User: The target is acyl carrier protein from Bacteroidota: MNEERYHQLRDIIQIYLPEDVSVTDISKESHFTNELNINSAHLVDIVLDVEDAFDIMLENEDMEQMQTVGDALDIIETKLAKK

The starting nanobody is: EVQVVESGGGLVQPGGSLRLSCAASGFSFDDDGFFLGWYRQAPGNQHERVAIISSTGRTRYPDSVKGRFTISRDNAKNTGYLQMNSLKSEDTAVYYCATSLIIGGSIRIAYWGQGTQVTVSS

Predicted structure:
């Protein structure tokens, strides 16, 4: 587990959290829309912010599999390893 | 049934321009969670994403086309566009548009077009 990458991802997610969800409520098991209550219209915006922050490109299959924070972190680590 | 259909490809000289269209039917670009992507594939290669526009209007481009390609959409016409300027021989490929919907809180890559050929040659 790369703690620095997790913190970067959490900083991105924080931007989209509704007022009643704290960044401290985030865990790897957290579902973006069902548990963190992030508006689904912003899911692609999160993808784009992740691509910018880590200088990677998510494939269509990656975006489809990205349901939890842990999913996103796994995708990021996989893409960075292949860079 | 849901479909996207590309058009506007053709033969163009290096330095030229083309505008591709992506006409959608069976769903509306006004729906939440929608995104539009343009992809290209040359023979023997994997698909390469060359542009994406999110439902909130955010765009991204790879370095290979940044500054030359511009993605846009016209929700009233249910049509997306790719403006390609300063074309190079390496831009030669079949270009596809694809769209996704958000289903059950997840991004789904739902629909691909059949493709339109772009050839950049003297």
């Amino acid at each position: 587990m790369n703690e620095e990458r997790y913190h970067q991802l959490r900083d991105i997610i924080q931007i989209y959290l509704p007022e009643d969800v704290s960044v401290t409520d985030i865990s790897k098991e957290s579902h973006f829309t069902n548990e963190l209550n992030i508006n689904s219209a912003h899911l692609v915006d999160i993808v784009l912010d992740v691509e910018d922050a880590f200088d990677i490109m998510l494939e269509n299959e990656d975006m489809e599999q990205m349901q939890t924070v842990g999913d996103a972190l796994d995708i990021i680590e996989t893409k960075l390893a292949k860079k | 049934e849901v479909q996207v259909v590309e058009s506007g490809g053709g033969l163009v000289q290096p330095g030229g321009s083309l505008r591709l269209s992506c006409a959608a039917s069976g769903f509306s670009f006004d729906d939440d969670g929608f995104f539009l992507g343009w992809y290209r594939q040359a023979p023997g290669n994997q698909h390469e994403r060359v542009a994406i526009i999110s439902s909130t209007g955010r765009t991204r481009y790879p370095d290979s086309v940044k500054g030359r390609f511009t993605i846009s959409r016209d929700n009233a016409k249910n049509t997306g566009y790719l403006q390609m300027n300063s074309l190079k021989s390496e831009d030669t490929a079949v270009y596809y548009c694809a769209t996704s919907l958000i289903i059950g809180g997840s991004i789904r890559i739902a629909y691909w077009g059949q493709g339109t050929q772009v050839t950049v040659s003297s």

Every verdict on whether binding rises, falls or holds, like every structure, is computed rather than measured.

Numbering each chain sequentially, how do S55I, S106D and I109L affect recognition? Binder S55 hydrogen-bonds to the backbone of target A41, S106 grazes target Q67, and I109 rests on target N60.

Advisor: Predicted recognition suffers, so the starting design remains the baseline. D106 hydrogen-bonds to target H31 and L109 moves to target E64, but I55 only leans on target A41. Losing serine's hydrogen bond may outweigh the gains.

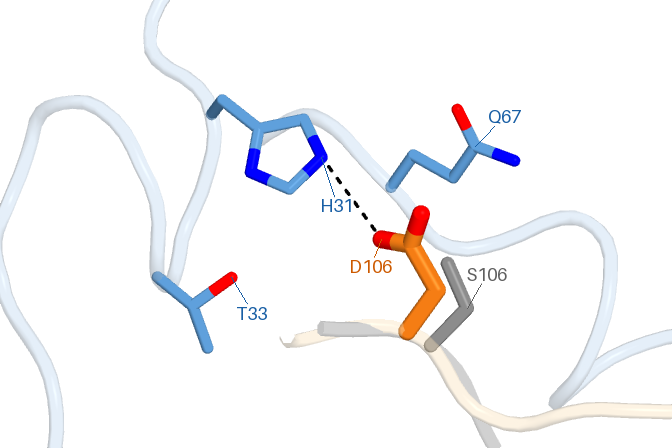
S106D is shown near target H31, T33 and Q67, with the old side chain gray, the new one orange and target residues blue. Throughout, dashed lines are the polar contacts of just the one model drawn; a bond that most other predictions lack is treated as absent in the text.

User: Suppose someone swaps in I52L, S54T and G105N. I52 touches target L48, S54 meets target V44 and hydrogen-bonds to D45, and G105 skims target H31, T33 and L43. Is that an upgrade?

Advisor: No, a predicted downgrade. L52 keeps its contact and N105 settles on target T33, but T54 lacks the bond to target D45, and binder Y39 loses its bond to target N60. Those polar losses may be responsible.

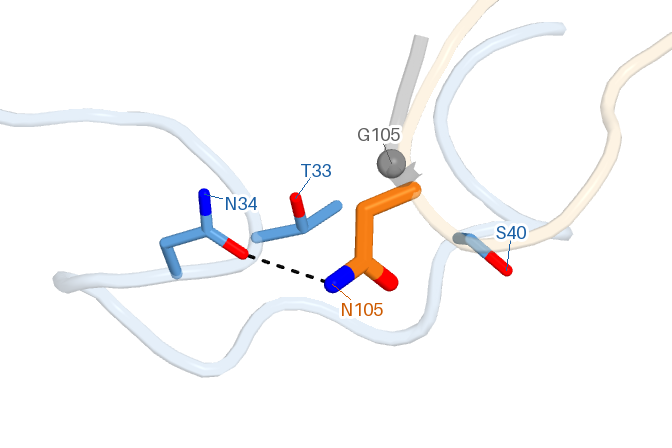
G105N is shown with target T33, N34 and S40.

User: Does binding get worse or better with F35W? This CDR1 phenylalanine lies against target V44.

Advisor: Worse, the prediction says. W35 touches target V44 and also M63, so added contact alone does not help. The larger ring may fit this hydrophobic patch awkwardly.

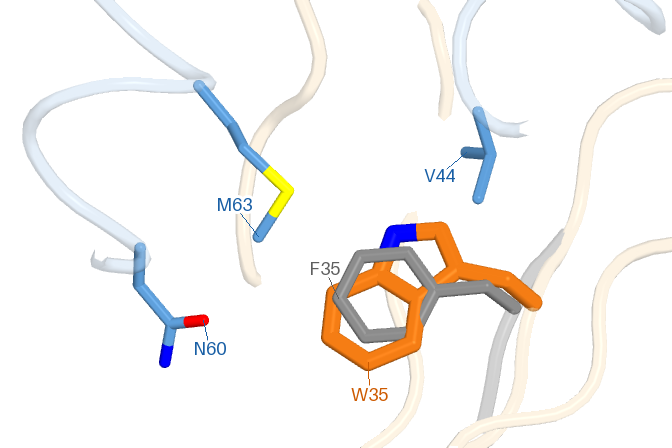
F35W is shown with target V44, N60 and M63.

User: What do D32E, S106R and I109S do to recognition? D32 in CDR1 has no steady partner, while in CDR3, S106 grazes target Q67 and I109 touches target N60.

Advisor: Predicted recognition improves, and this candidate becomes the baseline. E32 brushes target S40 and A41, R106 lies against target Q67, and S109 hydrogen-bonds to target E64. A hydroxyl and a positive charge plausibly suit this acidic surface, though no substitution can be credited alone.

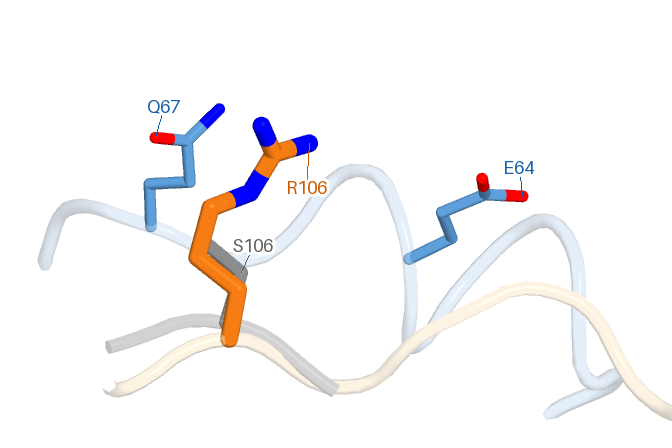
S106R is shown with target E64 and Q67.

User: Would F35Y, R58F and R60K be an upgrade? F35 now touches target V44, V47, L48 and M63. Both CDR2 arginines lie on target L48, with R58 forming salt bridges to target D49 and D52, and R60 to target E51 and D52.

Advisor: No, a large predicted downgrade, with no reliable placement of the binder. Phenylalanine cannot form salt bridges and lysine offers fewer hydrogen bonds than arginine, which may loosen the hold on the acidic helix.

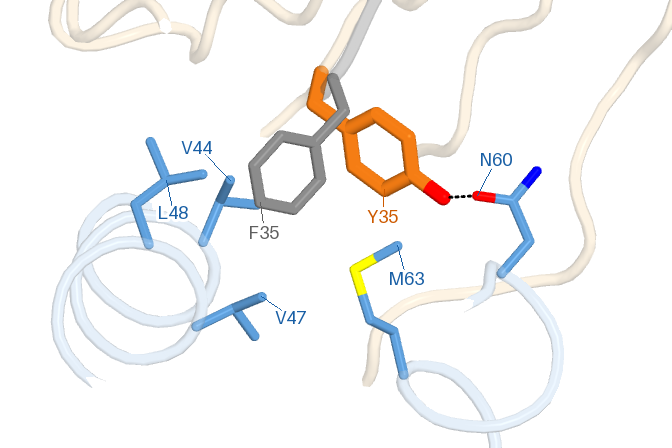
F35Y is shown with target V44, V47, L48, N60 and M63.

User: Does binding get worse or better with E32G, R106G and S109L? E32 brushes target S40 and A41, R106 touches target Q67, and S109 bonds to target E64.

Advisor: Far worse, as modelled. The glycines hardly reach the target, and L109 bonds to target E64 only through its backbone. Removing the arginine and hydroxyl probably costs useful contacts, and glycine may also slacken the loops.

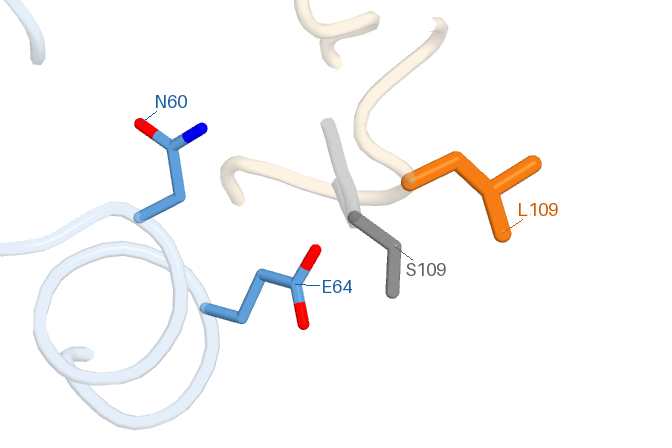
S109L is shown with target N60 and E64.

User: Help me understand recognition with S54G, R60S and R106Y. S54 sits on target V44, R60 bridges target E51 and D52, and R106 meets target Q67.

Advisor: Predicted recognition suffers badly. Y106 still meets target Q67, but G54 only skims target V44, and S60 retains just target L48. The two missing salt bridges are the likeliest cause.

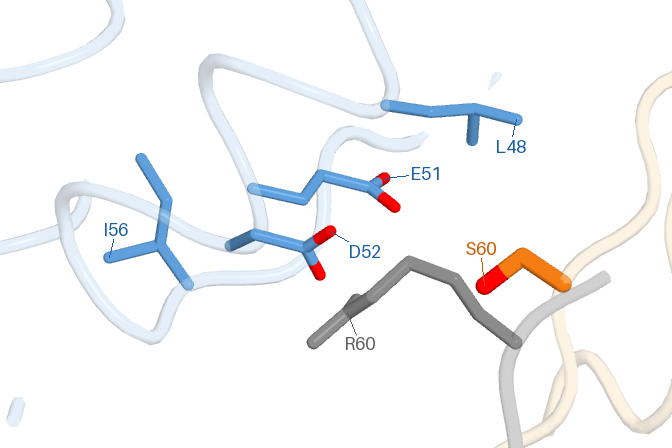
R60S is shown with target L48, E51, D52 and I56.

User: Suppose E32D, T56S and R106S go in. E32 brushes target S40 and A41, T56 both touches and hydrogen-bonds to target D45, and R106 rests on target Q67. An upgrade?

Advisor: No, a computed downgrade. D32 contacts target A41, S56 keeps the hydrogen bond without the packing, and S106 scarcely reaches target Q67. The smaller side chains at 56 and 106 may cover too little surface.

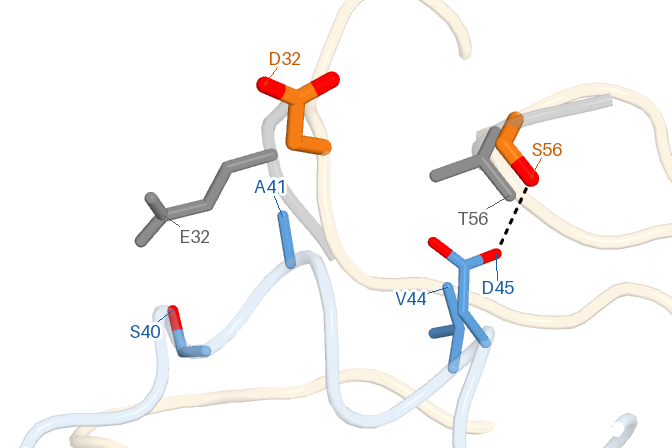
T56S and E32D are shown with target S40, A41, V44 and D45.

User: Can you tell me whether binding gets worse or better with R60Y alone? R60 lies across target L48 and pairs with target E51 and D52.

Advisor: Much worse, by prediction, and no dependable bound arrangement emerges. This isolates position 60. Tyrosine offers bulk but no positive charge, suggesting that pairing with those acids is central to the interface.

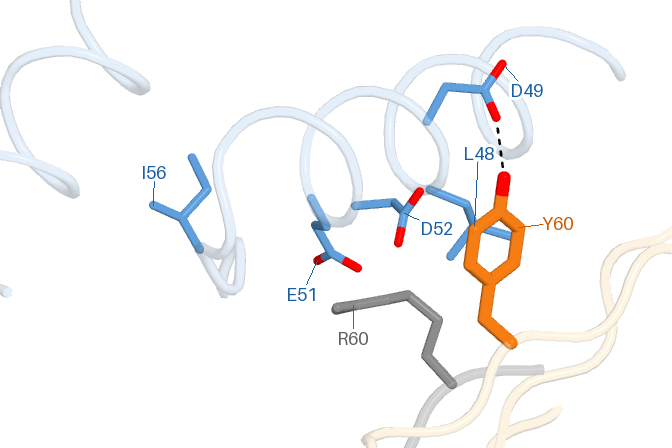
R60Y is shown with target L48, D49, E51, D52 and I56.

User: How does recognition respond when R60Y comes with I102V and I107H? Besides R60's salt bridges, this involves CDR3, where I102 touches target S40, L43 and V44, and I107 touches target L43 and M63.

Advisor: Predicted recognition falls sharply, and the binder's position is uncertain. R60Y does that by itself, so the candidate reveals little about either isoleucine.

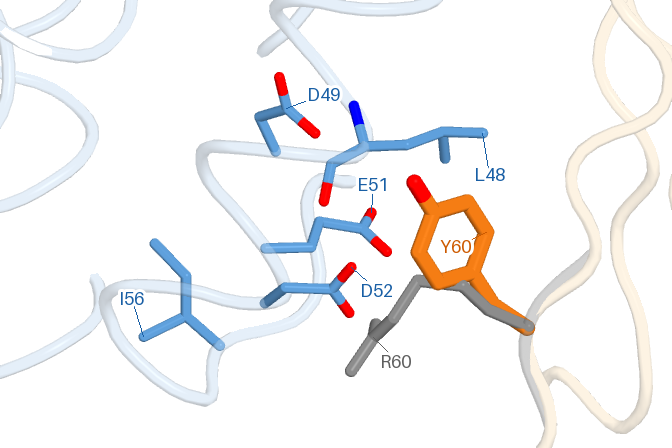
R60Y is laid onto the earlier design's pose, beside target L48, E51 and D52.

User: Would A110P be an upgrade? A110 in CDR3 touches target N60 and hydrogen-bonds to it through the backbone.

Advisor: Yes, a predicted upgrade, and it joins the baseline. P110 keeps the contact without that bond. Elsewhere, binder I52 regains target L48 and S54 regains its bond to target D45, while F35 leaves target V47 and L48. Proline restricts the backbone and may hold the loop in a favorable shape.

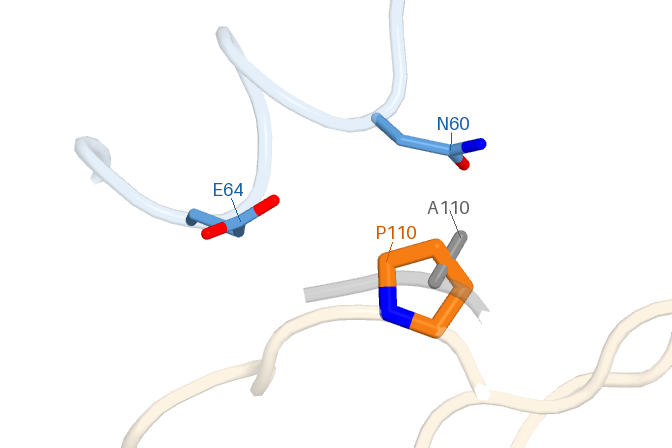
A110P is shown with target N60 and E64.

User: Is binding worse or better with I52F, R60A and P110L? I52 touches target L48, R60 bridges target E51 and D52, and P110 meets target N60.

Advisor: It is expected to be far worse. F52 spans target V44 and L48, and L110 keeps target N60. However, A60 forms no salt bridges, and binder R58 loses its bridge to target D52. Extra hydrophobic contact apparently cannot replace those charge pairs.

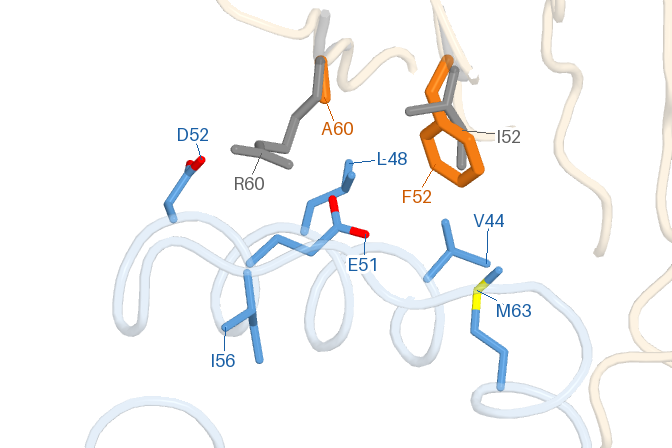
R60A and I52F are shown with target V44, L48, E51 and D52.

User: I wonder how S54R, R60Y and P110T affect recognition. S54 contacts target V44 and D45, R60 pairs with target E51 and D52, and P110 touches target N60.

Advisor: Modelled recognition suffers greatly, with no trustworthy pose to read contacts from. An arginine at 54 does not rescue this candidate, which suggests that the location of the charge matters.

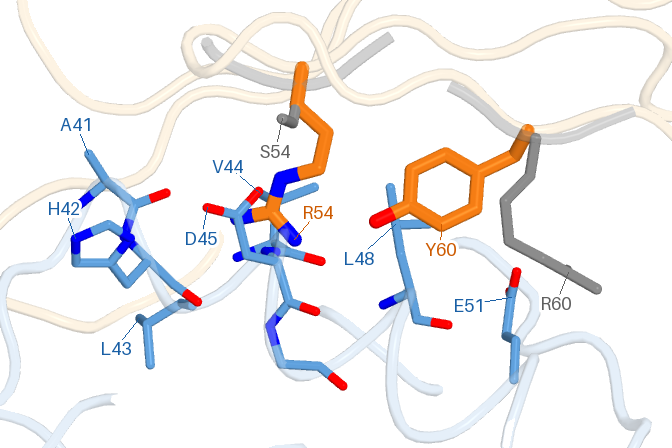
R60Y and S54R are laid onto the earlier design's pose, near target V44, D45, L48 and E51.

User: Suppose the substitutions are S54W, S109R and P110Q. The serines hydrogen-bond to target D45 and E64 respectively, and P110 rests on target N60. Is that an upgrade?

Advisor: No, a predicted downgrade, and the binder shifts. W54 bonds to target D49 and R109 bridges to target E51, while Q110 has no steady partner. Binder F35 loses target V44 and M63, and Y39 loses its bond to target N60. The bulky newcomers may gain their contacts by displacing better ones.

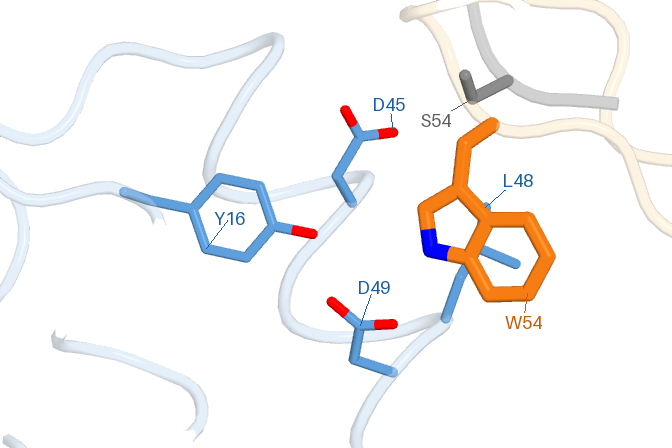
S54W is shown with the old binder laid onto the new pose, near target Y16, D45, L48 and D49.

User: With G33R, F35N and R106S, does binding to the target get worse or better? G33 grazes target A41, F35 touches target V44 and M63, and R106 meets target Q67.

Advisor: Worse, according to the prediction. R33 finds no stable partner, N35 keeps only target V44, and S106 bonds to the backbone of target E64. Binder S109 loses its bond to that glutamate and P110 leaves target N60, so a disturbed CDR3 may contribute.

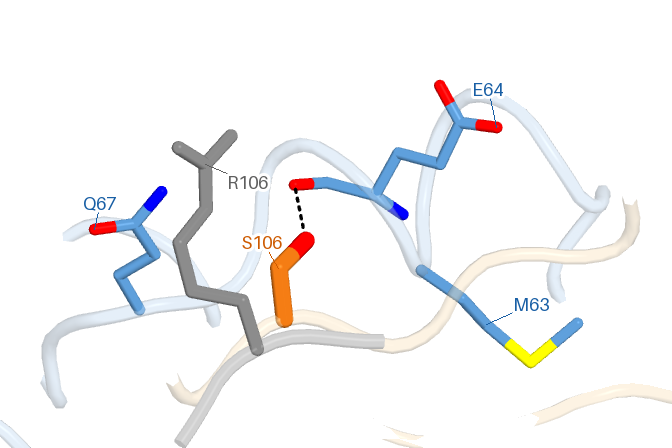
R106S is shown with target M63, E64 and Q67.

User: What happens to recognition with D30S, F35A and R58K? D30 has no steady contact, F35 touches target V44 and M63, and R58 lies on target L48 while bridging target D49 and D52.

Advisor: Predicted recognition improves, making this the baseline. S30 stays free, A35 keeps target V44, and K58 lies along target D45 and L48, bridging only to target D49. Binder I102 gains target L43, and I107 gains target V44. Removing the ring may let CDR3 settle closer, and dropping an acid may ease repulsion, but the effects cannot be separated.

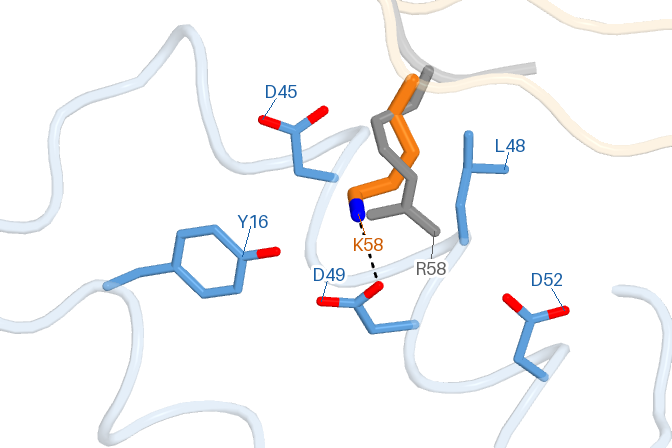
R58K is shown with target D45, L48, D49 and D52.

User: Would E32D, K58R and R106S be an upgrade on that? E32 now has no steady partner, K58 bridges to target D49, and R106 touches target Q67.

Advisor: No, a steep computed downgrade. D32 touches target A41, R58 adds a bridge to target D52, and S106 hydrogen-bonds to target Q67. These seemingly useful contacts do not explain the drop.

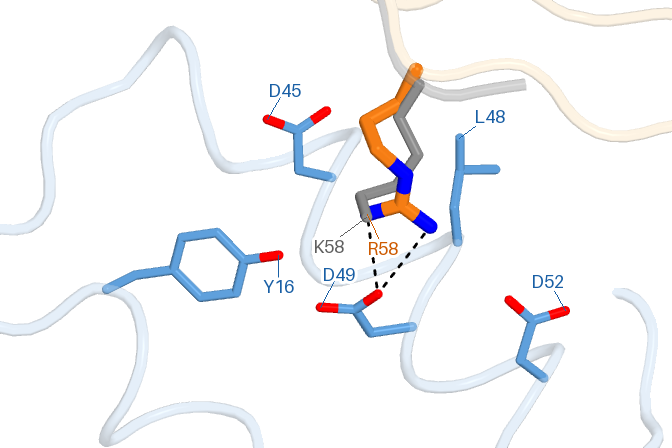
K58R is shown with target D45, L48, D49 and D52.

User: Does binding get worse or better with K58R, S109T and P110A? K58 contacts target D45, L48 and D49, S109 bonds to target E64, and P110 touches target N60.

Advisor: Far worse, the prediction indicates. R58 bridges target D49 and D52, and T109 still bonds to target E64, but A110 loses steady contact. Losing proline's stiffness may matter. K58R is shared with the previous candidate, which casts suspicion on it without isolating it.

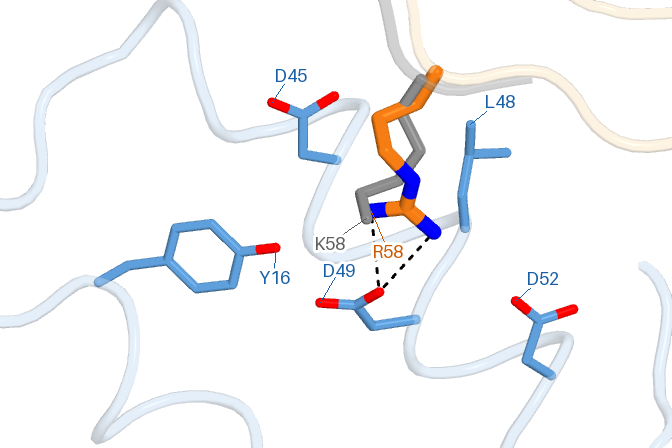
K58R is shown beside target Y16, D45, L48, D49 and D52.

User: How do T56K, K58Y and S109P affect recognition? T56 hydrogen-bonds to target D45, K58 pairs with target D49, and S109 bonds to target E64.

Advisor: Predicted recognition suffers severely, and the binder cannot be placed with confidence. Each substitution replaces the partner of a target acid, which plausibly undermines several anchors at once.

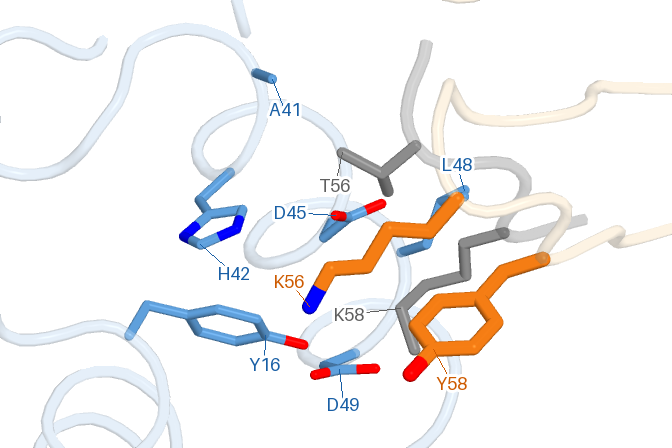
K58Y and T56K are shown with target A41, H42, D45, L48 and D49.

User: Which design comes out best overall?

Advisor: The baseline carrying D30S, D32E, F35A, R58K, S106R, I109S and A110P is predicted to bind far better than the start, with a confidently modelled interface. Its sequence is: EVQVVESGGGLVQPGGSLRLSCAASGFSFSDEGFALGWYRQAPGNQHERVAIISSTGKTRYPDSVKGRFTISRDNAKNTGYLQMNSLKSEDTAVYYCATSLIIGGRIRSPYWGQGTQVTVSS

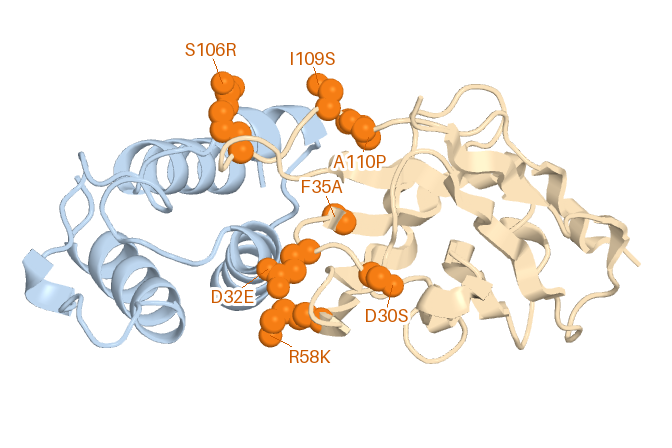
The whole final complex is shown with the target pale blue, the binder pale orange and side chains that differ from the start as orange spheres.

User: What does this target want from a binder?

Advisor: The predictions favor well-placed positive charge against its acidic helix. The clearest case is binder R60, pairing with target E51 and D52, since every candidate replacing it fares far worse. Beside it, K58 pairs with target D49, framework R49 pairs with target E51, and the small hydroxyl residues S54 and T56 bond to target D45.

For the hydrophobic patch of target L43, V44, L48 and M63, they favor aliphatic side chains: binder A35, I52, I102 and I107. In CDR3, they also favor R106 against target Q67, S109 bonding to target E64, and P110 against target N60, although only the proline's benefit is isolated.

They argue against tryptophan at 35 and, less directly, against bulky residues at 54, aromatics at 58 and giving up R106. Additional contacts are no guarantee of better predicted binding, especially when they cost an existing salt bridge or hydrogen bond.